Interviewer: The target is the TfoX N-terminal domain-containing protein from a Cytophagales bacterium.

Target sequence: MTSPSEVLASIAEQQPDVYKLGKTFGNPCLKLVSTNKVPVMAREASIVLKLPQETINMLLKEEGNRMYIPMTGKPMKEWLEVPDTYAHRWEALIGEATAFIQTS

Starting binder: QFYFNIEPDDLKIFMEGLEERAKAMKNAKIKKKLEKAIKALGEAAKLALKANPKTAEIPDFYLKSIKKVLKQ

The predicted pose of the binder on its target:
């Protein structure tokens, strides 16, 4: 059972030309080496990813996925929280998030 | 030392959300503290965006200051 932060650390270790491990909003995250933009951050039992709205709309139909709400109490547009019940999908979603922020 | 990264569009949404929370705050003491911390964060964010227009790298202290006020 690999925690969200361990998944991110593993990805950064395996792809050091693309990602570096960092922190944002007090959470472990991946930063793109090229731009310092963040595609994903880890919470205790979930990851939070920047994704295209169409992808978010489809994923929100699945139980447990929800818009990320930071300390403001207001949902962050384009940021989806995906719980560890879907951990088997995280690497693919992180790849999609990465592609998204590279073209934004 | 420690930073948080936020793209300009996300920062706008985040700052608007903080301002809305401050406007809704009923405790006058906490409201004033929050407004001050939000202003400081906004000034730091402007400098961070000058240095990197693609994503602000803001000292984590400014975020921690807001978290402290909101815990009261």
């Amino acid at each position: 059972m690999t925690s969200p932060s361990e998944v991110l650390a593993s990805i950064a270790e395996q792809q050091p030309d693309v990602y570096k491990l960092g922190k944002t909003f007090g959470n472990p995250c991946l930063k793109l080496v090229s731009t310092n933009k963040v595609p994903v951050m880890a919470r205790e039992a979930s990851i939070v990813l920047k994704l295209p709205q169409e992808t978010i709309n489809m994923l929100l139909k699945e139980e447990g996925n929800r818009m990320y709400i930071p300390m403001t109490g207001k949902p962050m547009k384009e940021w989806l929280e995906v719980p560890d019940t879907y951990a088997h999908r995280w690497e693919a979603l992180i790849g999609e998030a990465t592609a998204f922020i590279q073209t934004s | 030392q420690f930073y948080f990264n936020i793209e300009p569009d996300d920062l706008k949404i985040f700052m608007e959300g903080l301002e809305e929370r401050a406007k809704a705050m009923k405790n006058a003491k906490i409201k004033k503290k929050l407004e001050k911390a939000i202003k400081a964060l906004g000034e730091a964010a402007k400098l961070a965006l000058k240095a990197n227009p693609k994503t602000a790298e803001i000292p984590d202290f400014y975020l921690k200051s807001i978290k402290k006020v909101l815990k009261q």

Designer: Every structure and binding outcome here is a prediction from modeling, not a measurement.

Interviewer: The first trial puts serine in place of binder Asn5 and arginine in place of Glu57. Both original residues hydrogen-bond to target Asn36, and Asn5 also bonds to Thr24 and Lys31. Which way would binding move?

Designer: Downward, the prediction says. Ser5 keeps the bonds to target Thr24 and Lys31 and adds a backbone bond to Lys23, but both links to Asn36 go. Arg57 also brings positive charge near Lys31. Either mutation could be responsible.

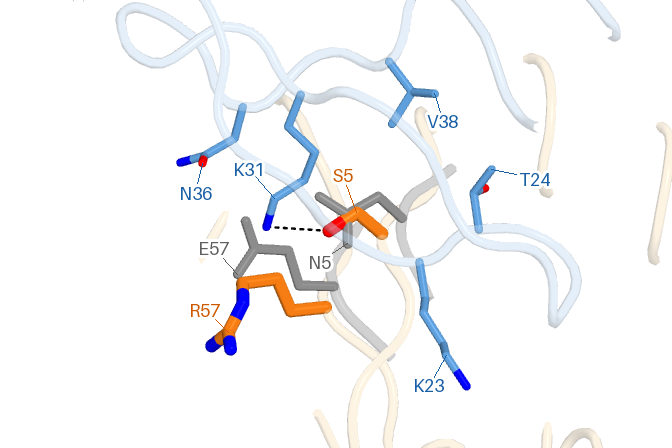
Serine in place of Asn5 and arginine in place of Glu57 near target Lys31 and Asn36, with old side chains gray, new ones orange and target residues blue. Each close-up shows one of several predicted models, with close polar atoms joined by dashes; the text follows the consensus of the predictions, so the two can differ.

Interviewer: Gly17, in the binder's first helix, grazes target Thr72 and Lys74. With isoleucine in its place, would the complex be more or less stable?

Designer: Far less stable in the model, which finds no convincing way to dock it. Glycine probably leaves room for the target loop that a branched side chain would crowd.

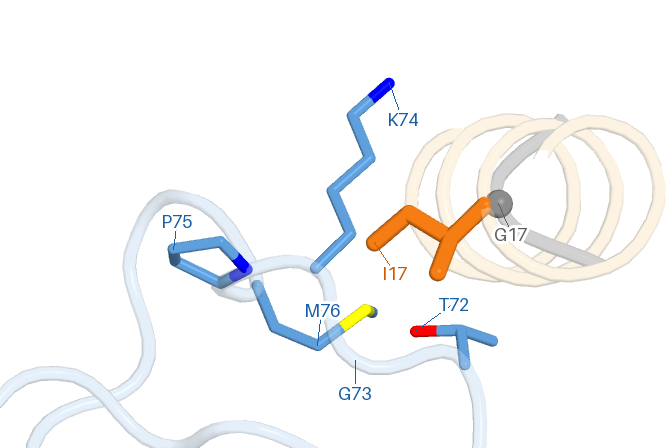
Isoleucine in place of Gly17, overlaid on the earlier pose beside target Thr72 and Lys74.

Interviewer: Take histidine alone in place of binder Asn5, which bonds to target Thr24, Lys31 and Asn36. Is binding diminished?

Designer: Yes, predicted binding is diminished. His5 rests against Lys31 and Asn36 but makes none of those hydrogen bonds. The ring seems a poor substitute for a compact amide.

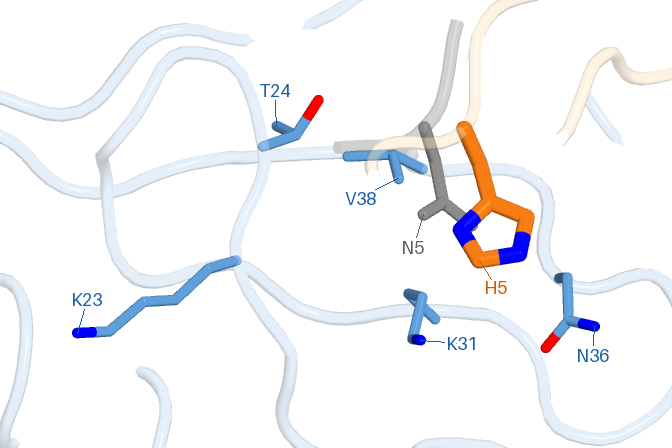
Histidine in place of Asn5, near target Thr24, Lys31 and Asn36.

Interviewer: Rate proline in place of binder Phe14, which nestles against target Phe25, Pro70, Met71 and Thr72.

Designer: Very harmful, by prediction, and no reliable pose emerges. Proline removes a large ring from a mostly hydrophobic patch and probably disrupts the first helix too.

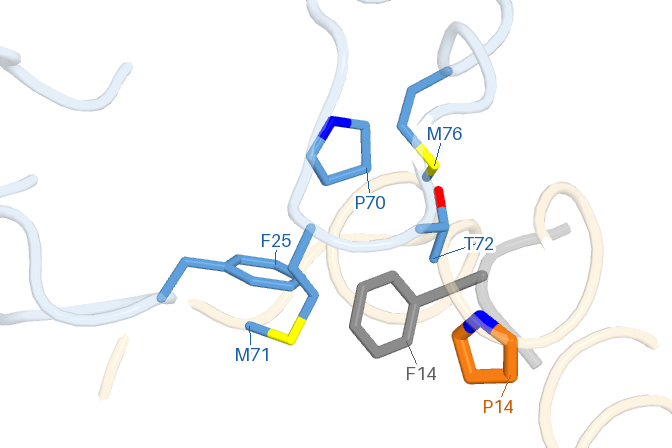
Proline in place of Phe14, overlaid on the earlier pose by target Phe25, Pro70 and Met71.

Interviewer: Binder Asp10 forms a salt bridge with target Lys50, hydrogen-bonds to Trp79 and touches Met76, with the like-charged Glu78 nearby. Where would methionine in its place send binding?

Designer: Sharply downward, most likely, as the model cannot settle on a complex. Methionine can replace neither the salt bridge nor the hydrogen bond, which presumably outweigh any repulsion from Glu78.

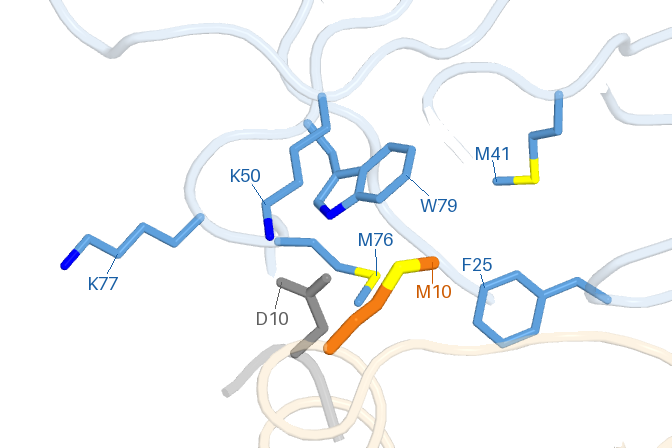
Methionine in place of Asp10, near target Lys50, Met76 and Trp79.

Interviewer: Glu57, on the binder's second strand, touches and hydrogen-bonds to target Asn36. Would tyrosine in its place make the complex more or less stable?

Designer: Much less stable, as computed. Tyr57 still bonds to Asn36, so that bond alone is not enough. Binder Glu7 loses its salt bridge to target Lys37, and I suspect the negative charge at 57 suits this lysine-rich surface.

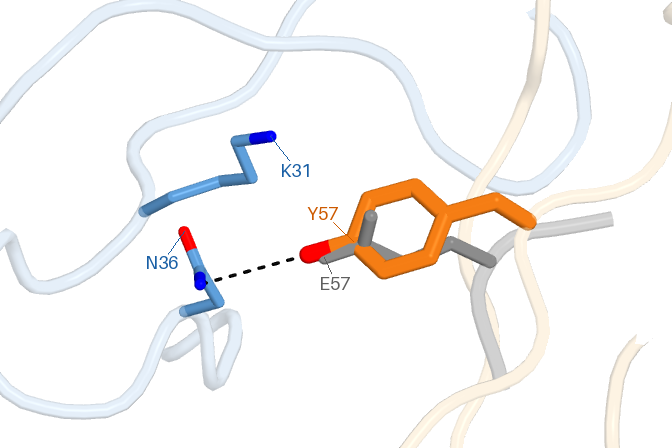
Tyrosine in place of Glu57, beside target Lys31 and Asn36.

Interviewer: Glu20, in the binder's first helix, pairs with target Lys74. Does tryptophan in its place diminish binding?

Designer: No, predicted binding is about the same. Trp20 lies against Lys74, so packing may make up for the salt bridge, or the bridge may matter little. The working design stays unchanged.

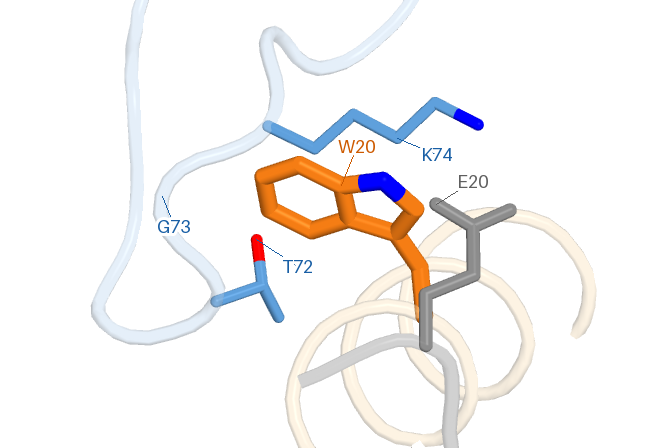
Tryptophan in place of Glu20, beside target Lys74.

Interviewer: How do you rate lysine in place of binder Glu57, the partner of target Asn36?

Designer: Strongly harmful in the prediction. Lys57 finds no lasting contact, and the binder's Asn5 and Glu7 lose their bonds to target Asn36 and Lys37, respectively. Every replacement so far removes the acid and fares worse, which supports a role for its charge.

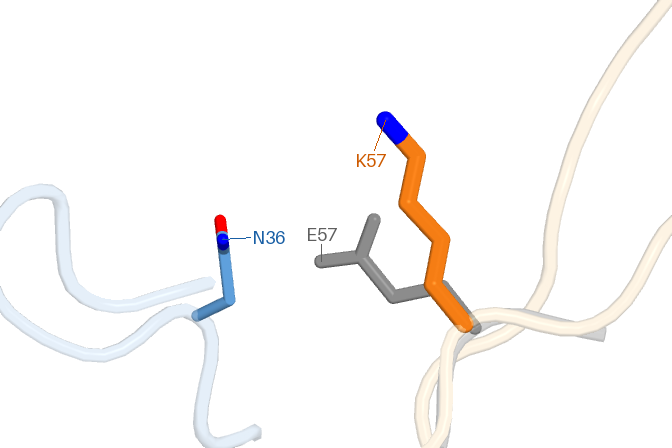
Lysine in place of Glu57, near target Asn36.

Interviewer: Thr55, in a binder loop, leans on target Asn36 and Lys37. Suppose valine takes its place. Which way does binding go?

Designer: Upward, the model suggests, so this becomes the working design. Val55 packs against Asn36, and binder Phe14 picks up target Met76. Valine keeps threonine's branched shape with a methyl for the hydroxyl, which may suit a spot used for packing.

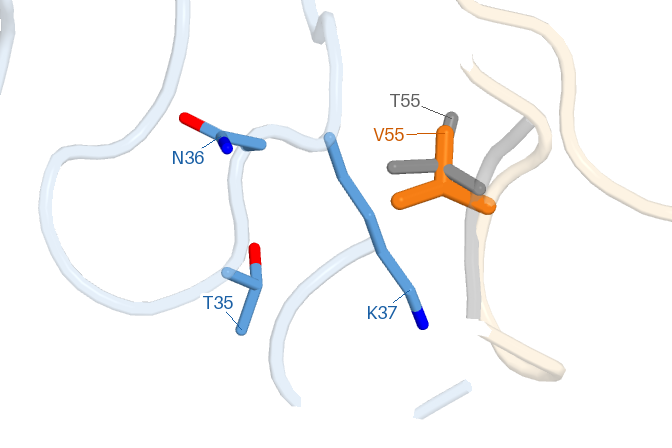
Valine in place of Thr55, beside target Asn36 and Lys37.

Interviewer: Asn52, also in a binder loop, only brushes target Thr35. Is the complex more or less stable with aspartate in its place?

Designer: About equally stable, by prediction. Asp52 makes the same glancing contact, and its charge apparently finds no partner. It is not kept.

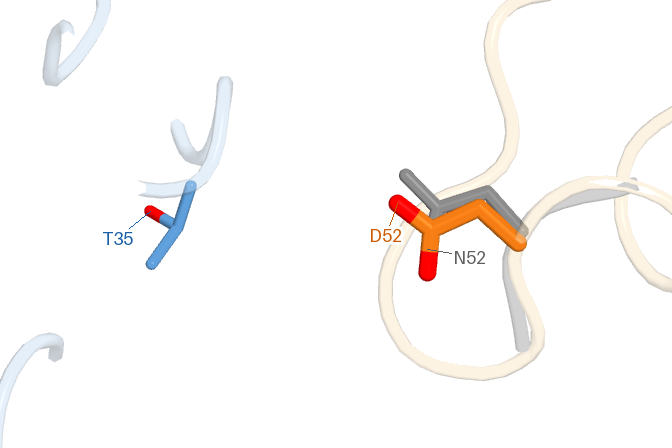
Aspartate in place of Asn52, near target Thr35.

Interviewer: Is binding diminished by alanine in place of binder Val55, which rests on target Asn36?

Designer: Yes, the predicted drop is large. Ala55 still reaches Asn36 and touches Lys37, but binder Asn5 loses its bond to the Asn36 backbone. Since threonine and valine both do better, branched bulk may help seat this region.

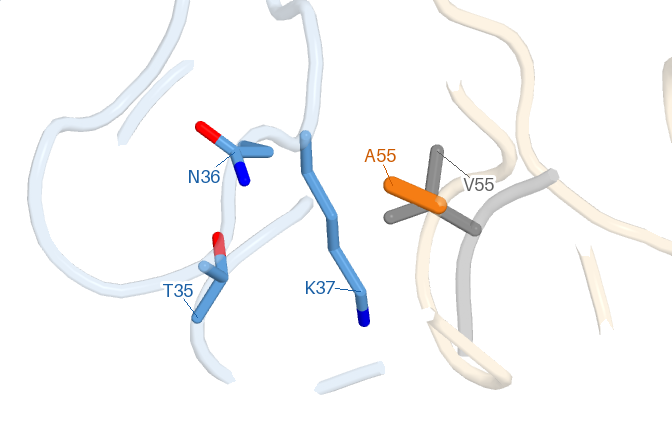
Alanine in place of Val55, beside target Asn36 and Lys37.

Interviewer: Rate glutamate in place of Ile13, which lies in the binder's first helix against target Met76 and Lys77.

Designer: Beneficial, the model says, and it joins Val55 in the working design. Glu13 keeps both contacts and adds a hydrogen bond to the Lys77 backbone. Its carbon stem can still pack while its tip accepts a bond that isoleucine cannot, which may explain the gain.

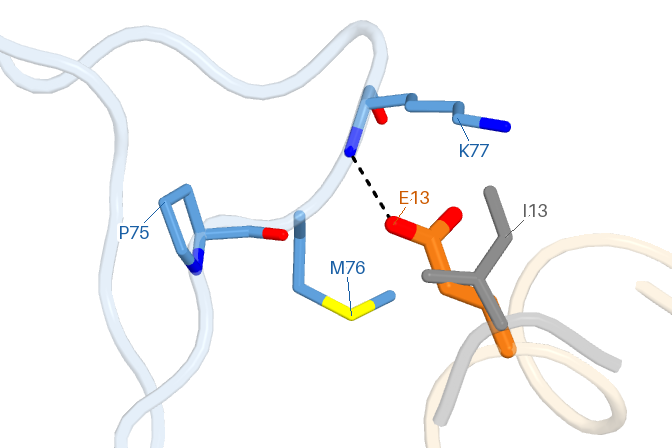
Glutamate in place of Ile13, beside target Met76 and Lys77.

Interviewer: Now take aspartate in place of binder Val55 and threonine in place of Lys67. Val55 contacts target Asn36 and Lys37, while Lys67, in the third helix, touches Met71 and bonds to the Phe25 backbone. Where would binding move?

Designer: Downward, according to the model. Both new residues hardly reach the target, and the binder's Asn5 and Glu57 lose their bonds to Asn36. Lost packing at either site could be the cause.

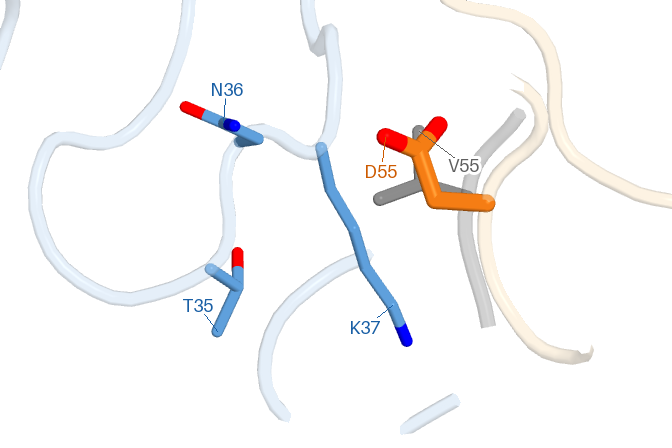
Aspartate in place of Val55, near target Asn36 and Lys37.

Interviewer: The binder's Gln1 skims target Leu21, Gly22 and Lys23. Would aspartate in its place make the complex more or less stable?

Designer: About as stable as before, in the prediction. Asp1 holds no consistent contact, so this end of the chain probably contributes little. Gln1 stays.

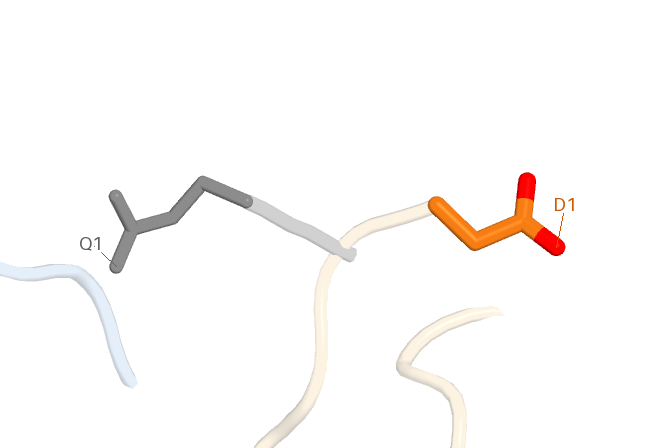
Aspartate in place of Gln1, with the old binder overlaid on the new pose and no target residue close enough to draw.

Interviewer: Phe4, on the binder's first strand, sits against target Thr24. Does asparagine in its place diminish binding?

Designer: Yes, predicted binding is greatly diminished. Asn4 leaves Thr24 and only grazes Asn36, while binder Val55 loses its packing on Asn36. Without the ring, the binder seems to sit differently.

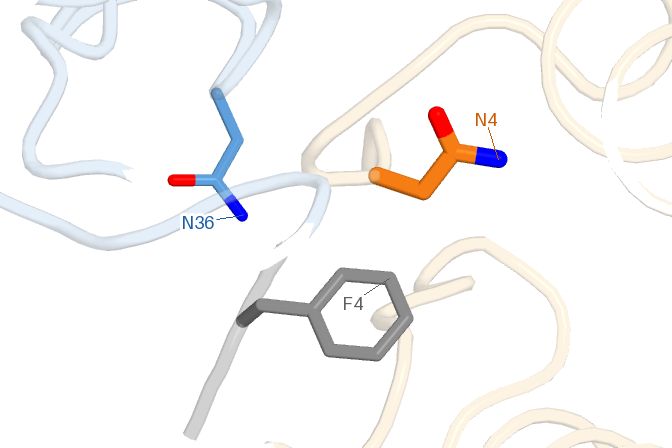
Asparagine in place of Phe4, with the old binder overlaid on the new pose near target Asn36.

Interviewer: Rate glutamate in place of binder Phe2, which has no regular contact with the target.

Designer: Neutral, as modeled, and it is not adopted. Glu2 gains a salt bridge to target Lys23, while binder Glu57 loses its bond to Asn36. These may cancel, or a bridge on a chain end may be worth little.

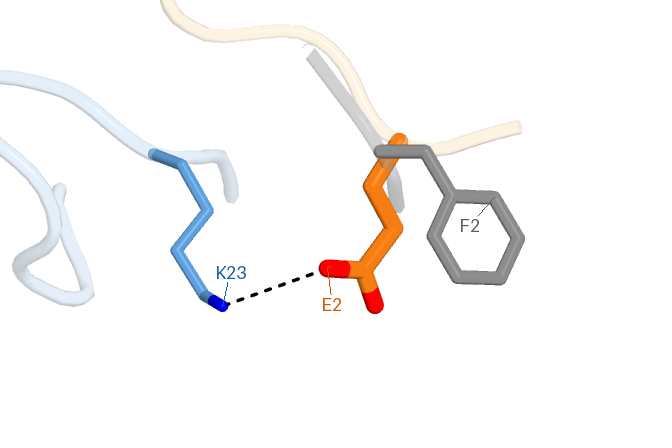
Glutamate in place of Phe2, beside target Lys23.

Interviewer: Consider methionine in place of binder Phe4 with asparagine in place of Glu20. The originals contact target Thr24 and Lys74, respectively. Which way would binding move?

Designer: Probably nowhere; the prediction stays flat and neither is kept. Met4 packs against target Phe25, plausibly standing in for the ring. Asn20 scarcely reaches Lys74, which again suggests that salt bridge is dispensable.

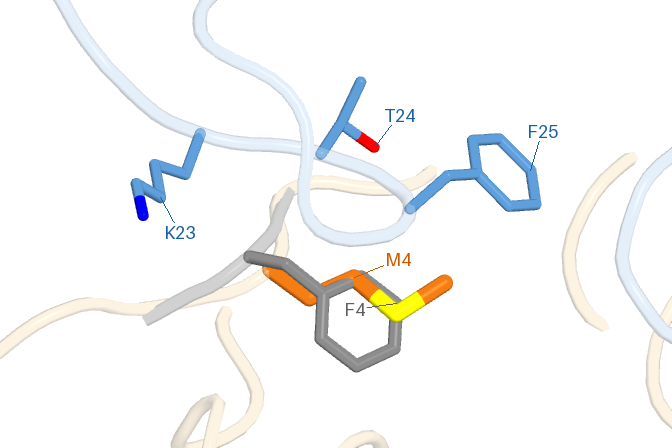
Methionine in place of Phe4, near target Thr24 and Phe25.

Interviewer: What about asparagine in place of binder Phe4 together with leucine in place of Lys54? Phe4 rests on target Thr24, and Lys54, in a loop, just brushes Lys37. More or less stable?

Designer: More stable, by prediction, and both mutations are kept. Asn4 now packs against target Lys23 and Thr24 and hydrogen-bonds to the backbone of Phe25 and Gly26. Binder Asp60 gains a salt bridge to Lys23, though Glu57 loses its bond to Asn36.

Asn4 alone does badly, so Leu54 makes the difference in that setting, yet it hardly touches Lys37. Its contacts don't explain the rescue. Removing a positive charge near a target lysine might help, but Leu54 is never tried alone.

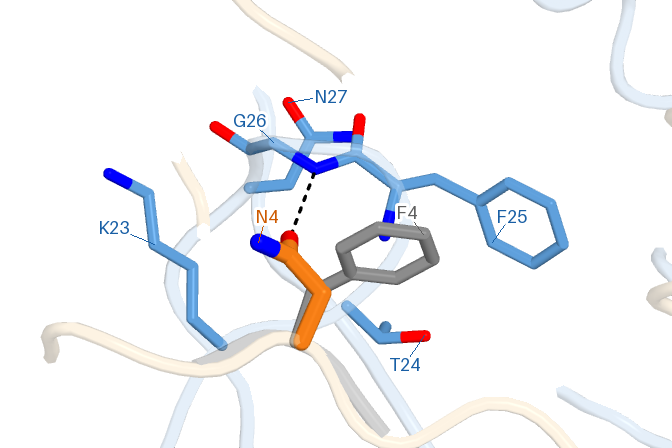
Asparagine in place of Phe4, beside target Lys23, Thr24, Phe25 and Gly26.

Interviewer: Which design comes out best overall?

Designer: That one, carrying Asn4, Glu13, Leu54 and Val55. It is predicted to bind far better than the start, with a confidently modeled interface.

Its sequence: QFYNNIEPDDLKEFMEGLEERAKAMKNAKIKKKLEKAIKALGEAAKLALKANPLVAEIPDFYLKSIKKVLKQ

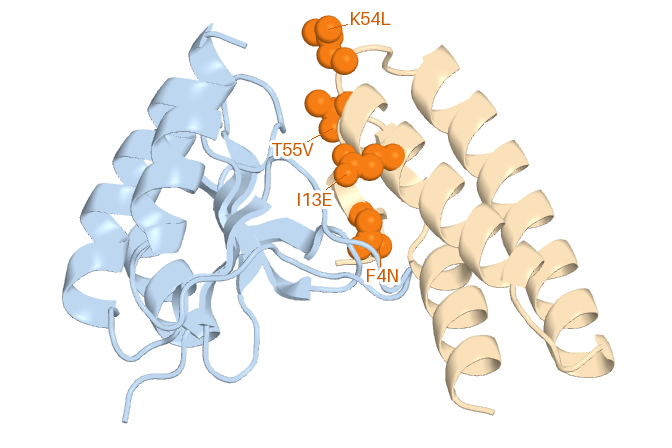
The final complex, with the target pale blue, the binder pale orange and side chains that differ from the start as orange spheres.

Interviewer: What does this target want from a binder?

Designer: The predictions favor a hydrophobic center, with binder Phe14 against target Phe25, Pro70 and Met71, flanked by Ile6, Leu63, Ile66 and Leu70. Around it they favor acids: Asp10 for target Lys50 and Trp79, Glu13 for the Lys77 backbone, and Glu57 near Lys31 and Asn36. Glu7 and Asp60 also pair with target lysines, though neither is varied.

On the binder's first strand, they favor Asn5 bonding to the target backbone. Position 4 takes a large hydrophobic residue, or asparagine when Leu54 accompanies it. Position 55 does best with a branched, nonpolar valine, while 1, 2, 20 and 52 tolerate the changes tried.

They argue against bulk at 17, proline at 14, histidine at 5, shrinking 55, and giving up the acid at 10 or 57.